User: The target is a bacterial Imm33 domain-containing immunity protein.

Target sequence: MINNSDFGGFIVSNNILEGKPIRYTFRDQSSIPQLNGWNLLSIEDDEEYLSDAANFKILGADSIYEIAPVMLEIFEAPYGTDLCWLYEEGVHVGFYDLIEERETTIEEILSSAK

Starting antibody Fv: VH: QVQLQESGPGLVKPSETLSLTCTVSGFSTFFQRLHWVRQAPGKGLEWLGVINLIRQTEYNTPFTSRLTISVDTSKNQFSLKLSSVTAADTAVYYCARLLSTYFDHWGQGTLVTVSS VL: EIVLTQSPDFQSVTPKEKVTITCRASQSVDNLLHWYQQKPDQSPKLLIKHASTLASGIPSRFSGSGSGTDFTLTINSLEAEDAATYYCQQSEEWPFTFGQGTKLEIK

The two are predicted to dock like this:
Amino acid sequence: MINNSDFGGFIVSNNILEGKPIRYTFRDQSSIPQLNGWNLLSIEDDEEYLSDAANFKILGADSIYEIAPVMLEIFEAPYGTDLCWLYEEGVHVGFYDLIEERETTIEEILSSAK
Amino acid sequence: QVQLQESGPGLVKPSETLSLTCTVSGFSTFFQRLHWVRQAPGKGLEWLGVINLIRQTEYNTPFTSRLTISVDTSKNQFSLKLSSVTAADTAVYYCARLLSTYFDHWGQGTLVTVSS
Amino acid sequence: EIVLTQSPDFQSVTPKEKVTITCRASQSVDNLLHWYQQKPDQSPKLLIKHASTLASGIPSRFSGSGSGTDFTLTINSLEAEDAATYYCQQSEEWPFTFGQGTKLEIK
């Protein structure tokens, strides 16, 4: 079910693939039809790292399920969604909405900007 | 307080490169999506392009061969270069911040005149 | 590319009257349609986001409606300070596009 190619491709920082924490995720329009607009960045991704395309991979839903399954739960959130990941004791506990500047829930993320 | 300020020469000769800078203050540069928009005198608004958080660019189709948008993170500045300009490139140039899907802040704009 | 067509191009209006400006998209933009006000020699200013949500600090006499292809900006009791050019803008897809503008003048 969640391993469906209809999800398209996610852009993911290599730091995340190497085990560093996810800190930022956002959905932007893309001119590339295979991309779904979702981007995942690590707290370790500094400005120089961000400027090199070789530091990123395109992942399908199967791979995302293994490293960040919550991205499939929020997949339908609209373009312009912009989130910071919140952790307690190294465990992901929620999201902070960078647009509304407050903690948010998956329900709110999915209904935002609709 | 979020502020955007365009700067650059007001006069550029035909066939040369127009070069502008947008200086950002009042928020973290990490989360910025900055767009360039222009407005020819007496005309409407024309979207030029964007640079996103991972430094990918998108350019409006007529400008893909002439437009470069970049960032200088050490100076908190975003830049626009438009090569091979003609009189048709005379316009007020704005930088604008995209929040969500709308432009919530605009610079004051800078007029660039292309004339010999 | 999505073309946005505004109507009218120009309107001369008496204070206190209701003003309606329309924006028609050449294809659906869902609710990703925004309205801006631009006074002479000023930068554009956001009025309405996502078709109908009033931006912060904008007077309640402004409202927006519509979805898909047909959108309306309404000023329910025009004030002299509302003399400006109004633009719609879509953010459904690249390139982002603007309507050609509607200029309002006070009689």
């Amino acid at each position: 079910m969640i391993n469906n190619s209809d999800f398209g491709g996610f852009i993911v920082s290599n730091n995340i693939l190497e085990g560093k924490p996810i800190r930022y995720t956002f959905r932007d329009q893309s001119s590339i039809p295979q991309l779904n607009g979702w981007n995942l960045l690590s707290i370790e991704d500094d400005e120089e790292y961000l400027s090199d395309a070789a530091n990123f991979k395109i992942l399908g839903a199967d791979s995302i399920y293994e490293i960040a399954p919550v991205m499939l739960e929020i997949f339908e959130a609209p373009y312009g969604t912009d989130l910071c990941w919140l952790y307690e004791e190294g465990v992901h506990v929620g999201f902070y909405d960078l647009i509304e500047e407050r903690e948010t829930t998956i329900e709110e993320i999915l209904s935002s900007a609709k | 307080q979020v502020q955007l300020q365009e700067s650059g020469p007001g006069l550029v000769k035909p066939s040369e490169t127009l070069s502008l800078t947008c200086t950002v203050s009042g928020f973290s540069t990490f989360f910025q999506r900055l767009h360039w928009v222009r407005q020819a005198p007496g005309k409407g608004l024309e979207w030029l392009g964007v640079i996103n958080l991972i430094r990918q660019t998108e350019y409006n189709t007529p400008f893909t061969s002439r437009l470069t948008i970049s960032v200088d993170t050490s100076k908190n500045q975003f830049s626009l270069k438009l090569s091979s300009v003609t009189a048709a490139d005379t316009a007020v140039y704005y930088c604008a911040r995209l929040l969500s899907t709308y432009f919530d802040h605009w610079g004051q704009g800078t007029l660039v005149t292309v004339s010999s | 590319e999505i073309v946005l067509t505004q109507s009218p191009d120009f309107q001369s209006v008496t204070p206190k009257e209701k003003v309606t400006i329309t924006c028609r998209a050449s294809q659906s933009v869902d609710n990703l349609l925004h309205w801006y006000q631009q006074k002479p020699d000023q930068s554009p200013k956001l009025l309405i986001k996502h078709a109908s949500t009033l931006a912060s600090g904008i007077p309640s006499r402004f409202s927006g409606s519509g979805s898909g292809t047909d959108f309306t900006l309404t000023i329910n009791s025009l004030e002299a300070e509302d003399a400006a050019t109004y633009y719609c803008q879509q953010s459904e897809e690249w390139p982002f596009t603007f309507g050609q503008g509607t200029k309002l003048e006070i009689k």

Advisor: All structures and outcomes here come from comparing computed models, and none is measured.

User: With each chain numbered sequentially, VH Leu53 rests against target Phe26. Is predicted binding lower or higher after VH L53R?

Advisor: Much higher, so this becomes the best design so far. Arginine keeps the Phe26 contact and adds salt bridges to target Asp28 and Asp82, while VL His50 leaves target Ala113. Pairing with these acids probably helps, though the change in shape may also matter.

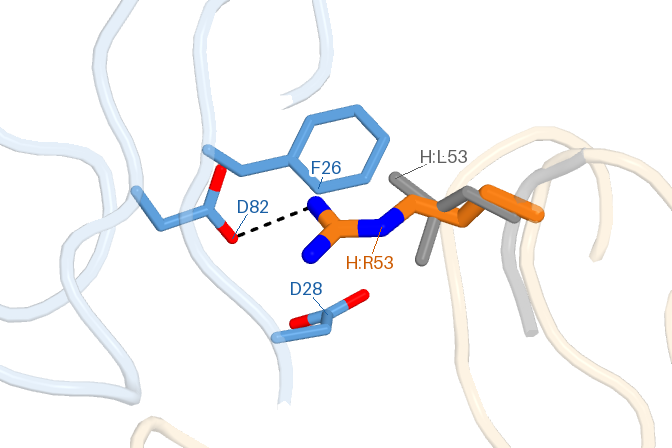
VH L53R beside target Phe26, Asp28 and Asp82, with the old side chain gray, the new one orange and target residues blue. Only one of the repeated predictions is pictured each time, with dashes for its possible hydrogen bonds; the text counts only contacts that most of the models share.

User: VL Phe96 lies against target Gln29. Could VL F96H boost affinity?

Advisor: No, it is predicted to reduce binding. Histidine hydrogen-bonds to Gln29, but VH Thr101 loses target Tyr79. The polar bond apparently does not repay the lost packing.

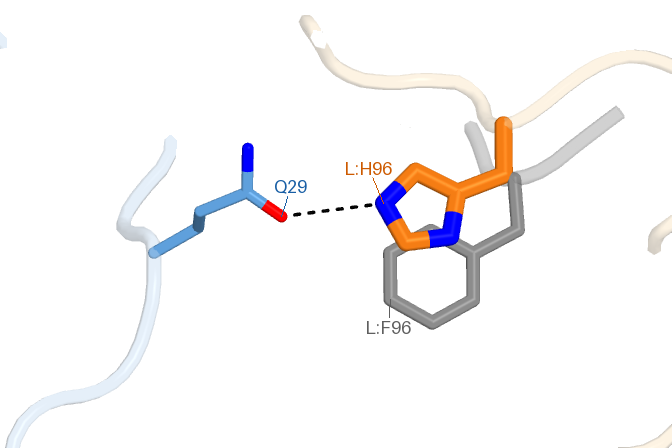
VL F96H beside target Gln29.

User: VH Ile54 nestles among target Ile11, Leu41 and Phe56. Does the antibody bind better with VH I54W?

Advisor: No, far worse in the prediction. No reliable pose emerges, so the new contacts are unknown. Tryptophan may be too bulky for this hydrophobic patch.

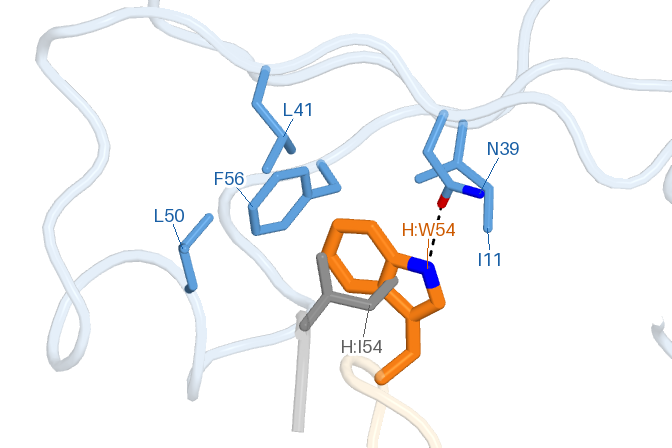
VH I54W with target Ile11, Leu41 and Phe56.

User: VH I54V + VH R55Y + VL L32R changes that same isoleucine, an arginine touching target Leu50 and Ser51, and a leucine touching target Tyr79. Is modelled binding lower or higher?

Advisor: Much lower. Valine reaches only target Phe56, tyrosine keeps the old arginine's partners, and VL Arg32 merely grazes Tyr79. Lost hydrophobic packing is a plausible cause, but no single mutation can be blamed.

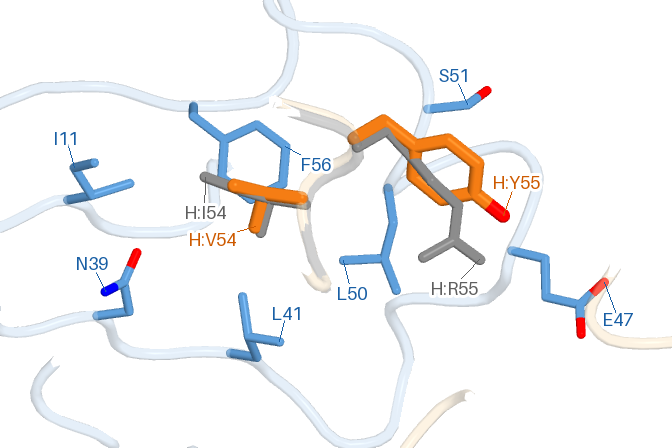
VH I54V + VH R55Y with target Ile11, Leu41, Leu50, Ser51 and Phe56.

User: VL Glu92 only brushes target Gln29 and Tyr79. Could VL E92L boost affinity?

Advisor: No, binding is expected to stay level, and the mutation is not kept. Leucine is just as peripheral, suggesting that this side chain contributes little.

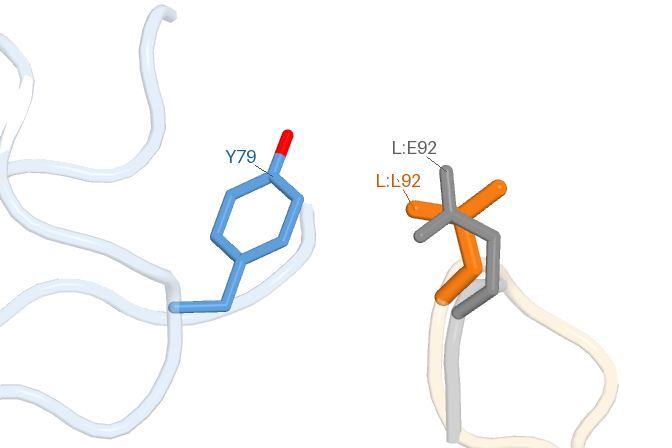
VL E92L near target Tyr79.

User: VH Ser100 sits against target Ile99. Does the antibody bind better with VH S100E?

Advisor: No, predicted binding is worse. The glutamate lands near the target's own Glu100, and VH Thr101 loses target Tyr79, despite contacts gained elsewhere. Charge repulsion may add to the cost of fitting a larger side chain here.

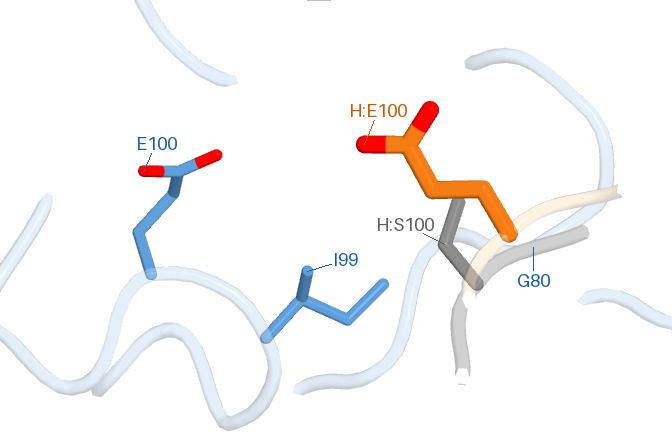
VH S100E with target Gly80, Ile99 and Glu100.

User: VH S100N puts a neutral amide in place of that serine on target Ile99. Is predicted binding lower or higher?

Advisor: Much lower. Asparagine leaves Ile99 and only skims target Pro78, Tyr79, Gly80 and Ser112. The first VH loop gains contacts, but VH Ile54 loses target Leu41. Even without a charge, extra bulk seems to disturb the fit.

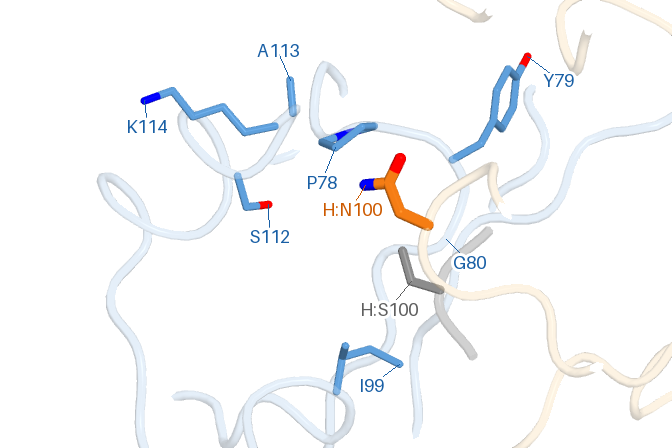
VH S100N with target Pro78, Tyr79, Gly80, Ile99 and Ser112.

User: VH Phe30 contacts target Asp46, Glu47 and Leu50, VH Tyr102 grazes target Ile99, and VL Phe96 meets target Gln29. Could VH F30Y + VH Y102L + VL F96L boost affinity?

Advisor: No, computed binding drops sharply. The pose shifts, VH Tyr30 settles on target Tyr24, and neither leucine holds a consistent contact. VL Ser91 loses its backbone hydrogen bond to Gln29, although VH Asn52 and Glu58 gain bonds. The altered seating may explain the loss, but the mutations' effects cannot be separated.

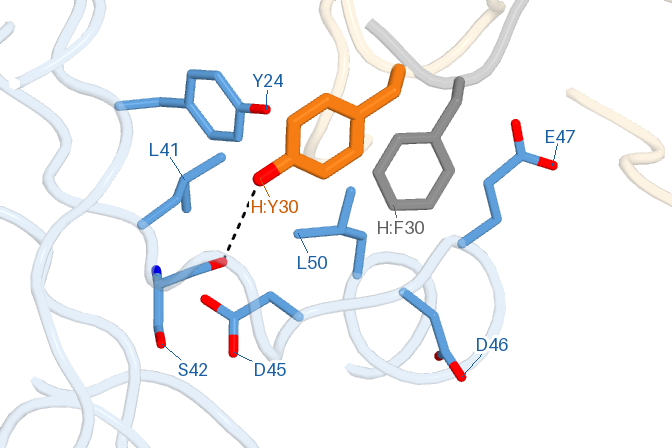
VH F30Y with target Tyr24, Asp46, Glu47 and Leu50.

User: VH Glu58 hydrogen-bonds to target Ser31. Does the antibody bind better with VH E58T?

Advisor: No, worse in the model. Threonine hardly reaches Ser31 and is probably too short to keep the bond. A salt bridge gained between VH Arg33 and target Asp82 does not appear to compensate.

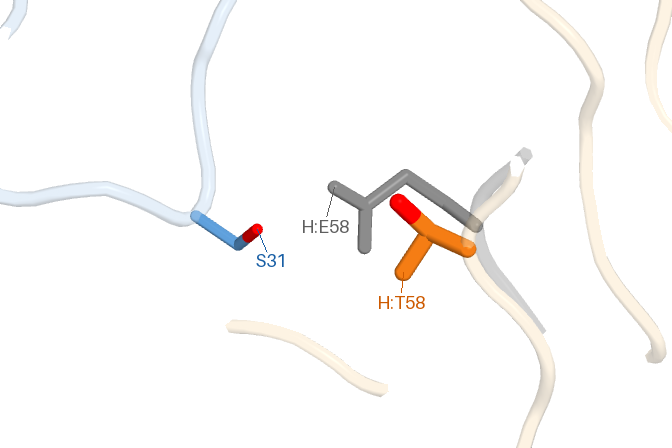
VH E58T beside target Ser31.

User: Returning to VH Ser100 on target Ile99, is predicted binding lower or higher after VH S100H?

Advisor: Lower. Histidine trades Ile99 for glancing contact with target Pro78, Tyr79 and Gly80. VH Phe31 and Arg33 pick up contacts, yet the site again seems to suit the small serine better.

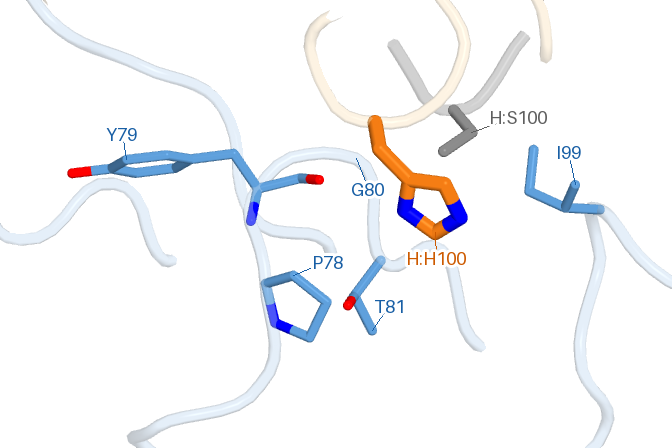
VH S100H with target Pro78, Tyr79, Gly80 and Ile99.

User: VH Phe31 leans on target Tyr24. Could VH F31L boost affinity?

Advisor: Yes, a large boost is predicted, making this the best design so far. Leucine keeps Tyr24 and also reaches target Leu41 and Leu50. Its branched side chain probably fits this hydrophobic surface better than a flat ring.

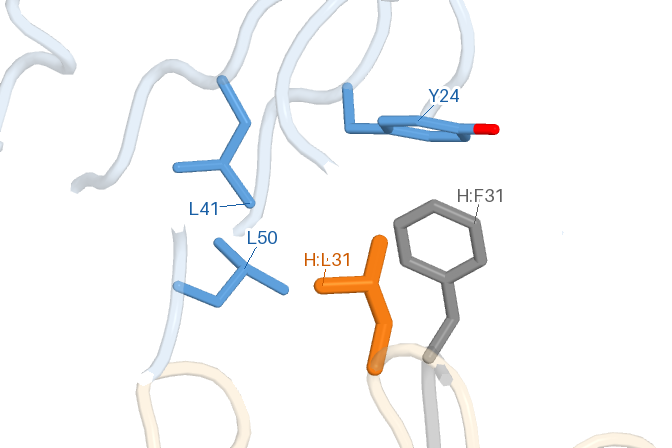
VH F31L with target Tyr24, Leu41 and Leu50.

User: VH Phe30 now touches target Tyr24, Asp46 and Leu50. Does the antibody bind better with VH F30K?

Advisor: No, it is predicted to bind worse. Lysine keeps Leu50 and hydrogen-bonds to the backbone of target Asp45, but gives up the other contacts. VH Leu31 also loses target Leu41 and Leu50, so the ring may help position its neighbor.

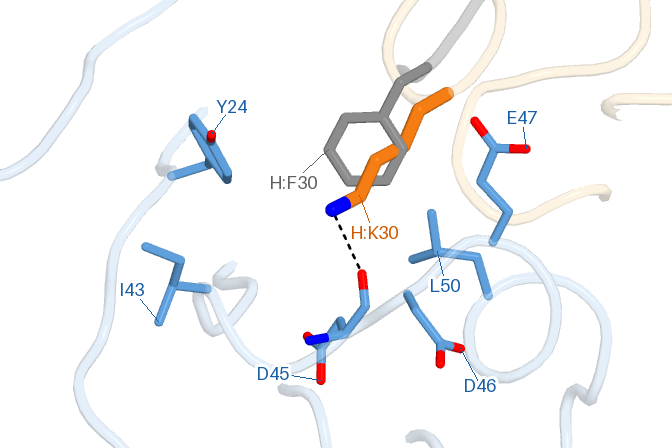
VH F30K with target Tyr24, Asp45, Asp46 and Leu50.

User: VL Ser52 has no lasting target contact, VL Glu92 brushes target Gln29 and Tyr79, and VL Trp94 covers target Gln29, Ser30 and Ser31. Is modelled binding lower or higher after VL S52T + VL E92M + VL W94Y?

Advisor: Higher, and all three join the best design so far. Threonine and methionine remain peripheral, while tyrosine covers Gln29 and Ser30. VH Glu58 gains a hydrogen bond to the backbone of target Ser31. The smaller ring may make room for that bond, but no mutation is isolated here.

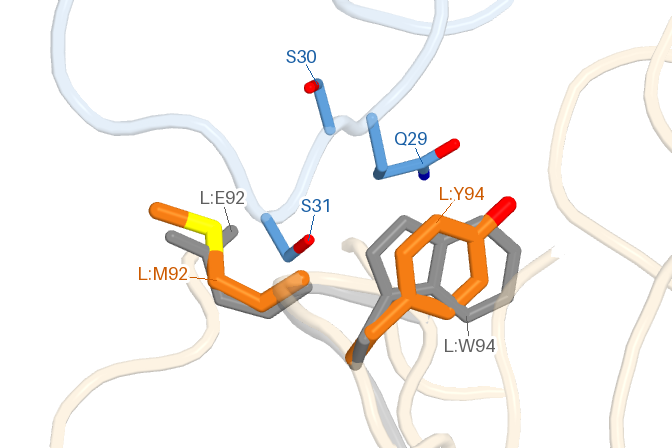
VL W94Y + VL E92M with target Gln29, Ser30 and Ser31.

User: VH Leu99 presses against target Ile99. Could VH L99K boost affinity?

Advisor: No, predicted binding stays level, so leucine remains. Lysine touches Ile99 too, probably using its hydrocarbon stem in leucine's place.

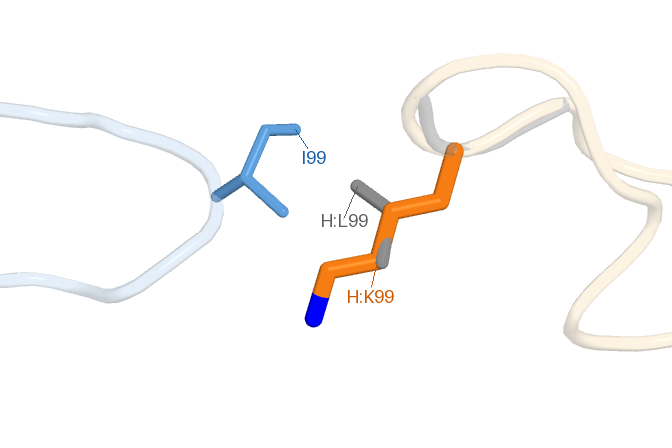
VH L99K beside target Ile99.

User: VH Arg53 contacts target Phe26 and pairs with target Asp28 and Asp82. Does the antibody bind better with VH R53I?

Advisor: No, about the same in the prediction, and arginine stays. Isoleucine keeps Phe26 without the salt bridges, and VH Leu31 and Ile54 lose some packing. However, VH Arg33 picks up Asp82 and VH Phe30 reaches target Glu47, which may compensate. A charge at VH position 53 thus looks dispensable in this design, and the contacts do not fully explain why leucine fared so much worse earlier.

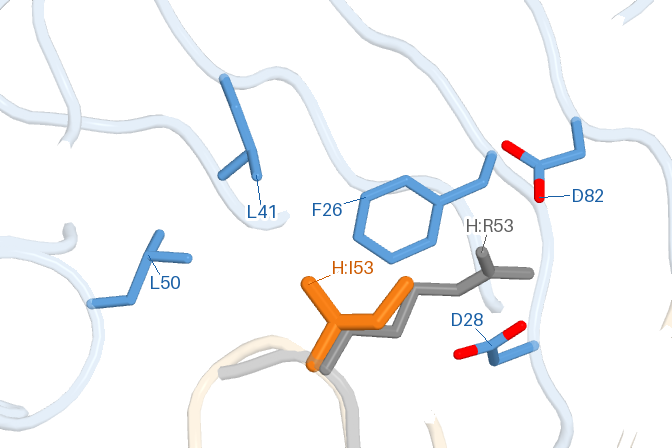
VH R53I with target Phe26, Asp28 and Asp82.

User: VH Leu31 touches target Tyr24, Leu41 and Leu50, VH Arg55 now pairs with target Glu47 and touches Ser51, and VH Ser100 meets target Ile99. Is predicted binding lower or higher after VH L31Y + VH R55K + VH S100T?

Advisor: Much lower. Tyrosine abandons leucine's partners for target Leu98, while lysine preserves arginine's contacts and threonine touches target Gly80 and Ile99. Other losses include the bridge from VH Arg53 to target Asp28 and the contact of VL Leu32 with target Tyr79. Leaving the hydrophobic patch could be costly, but so could enlarging VH Ser100.

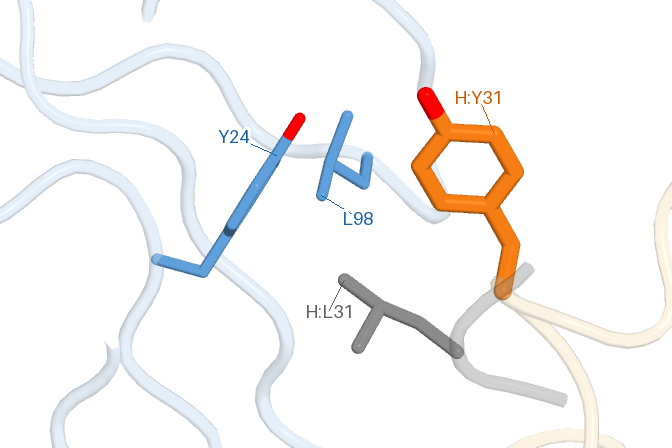
VH L31Y with target Tyr24 and Leu98, the old binder laid onto the new pose.

User: VH R53Q + VH E58V + VL Y94F replaces the arginine on target Phe26, Asp28 and Asp82, the glutamate bonded to target Ser31, and the tyrosine on target Gln29 and Ser30. Could this variant boost affinity?

Advisor: No, it is expected to reduce binding. Glutamine keeps Phe26 and hydrogen-bonds to Asp28, valine loses both bonds to Ser31, and phenylalanine retains only Gln29. VH Phe30 and Leu31 also lose packing. The result echoes VH E58T, though any of the three mutations could contribute.

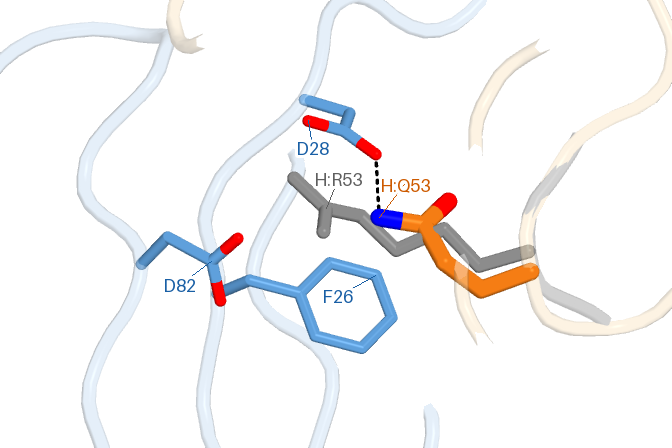
VH R53Q with target Phe26, Asp28 and Asp82.

User: VL Tyr94 lies over target Gln29 and Ser30. Does the antibody bind better with VL Y94R?

Advisor: No, modelled binding is far worse. Arginine touches only Gln29, and VH Glu58 loses a hydrogen bond to target Ser31, although VL Asn31 gains one to the backbone of target Ala113. An aromatic ring probably suits this target loop better than a flexible, charged chain.

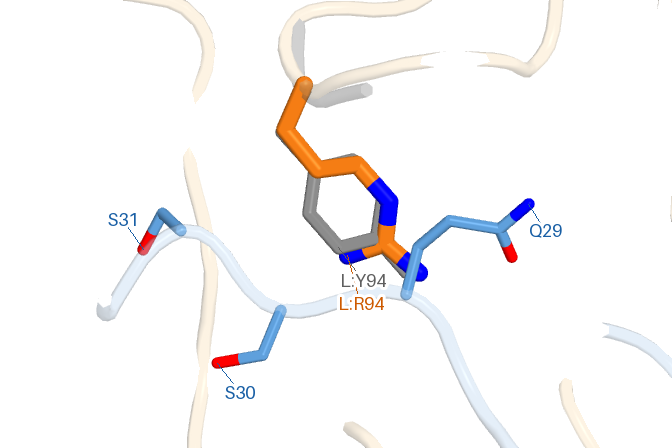
VL Y94R with target Gln29, Ser30 and Ser31.

User: Which design is best overall, and what does this target want from a binder?

Advisor: The best carries VH F31L + VH L53R + VL S52T + VL E92M + VL W94Y. It is predicted to bind far better than the start, with a confidently modelled interface.

Final sequence: VH: QVQLQESGPGLVKPSETLSLTCTVSGFSTFLQRLHWVRQAPGKGLEWLGVINRIRQTEYNTPFTSRLTISVDTSKNQFSLKLSSVTAADTAVYYCARLLSTYFDHWGQGTLVTVSS VL: EIVLTQSPDFQSVTPKEKVTITCRASQSVDNLLHWYQQKPDQSPKLLIKHATTLASGIPSRFSGSGSGTDFTLTINSLEAEDAATYYCQQSMEYPFTFGQGTKLEIK

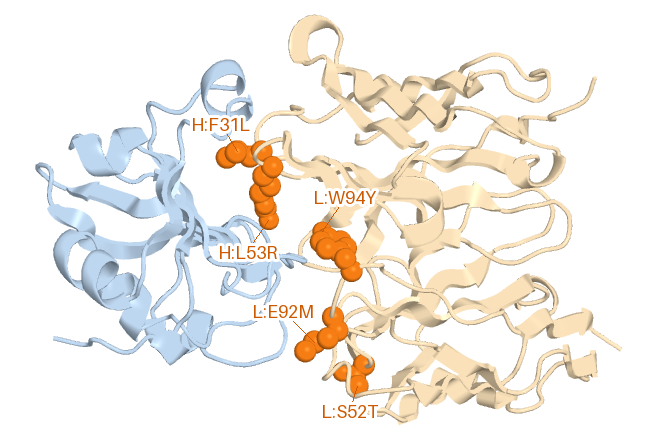
The final complex, with the target pale blue, the binder pale orange and side chains that differ from the start as orange spheres.

The predictions favor well-fitted hydrophobic side chains on the patch formed by target Ile11, Tyr24, Leu41, Leu50 and Phe56, supplied by VH Phe30, Leu31 and Ile54. They also favor positive charge near target Asp28 and Asp82, from VH Arg33 and Arg53, though isoleucine serves about as well at VH position 53 when Arg33 covers both acids.

Along the target loop from Gln29 to Ser31, they favor the rings of VL Tyr94 and Phe96 and the long hydrogen-bonding side chain of VH Glu58. Beside target Ile99, the small VH Ser100 does best. VL position 92 and VH position 99 tolerate the replacements tried.

The predictions argue against tryptophan at VH position 54, larger residues at VH position 100, shorter ones at VH position 58, and positive charges in place of the rings at VH position 30 and VL position 94.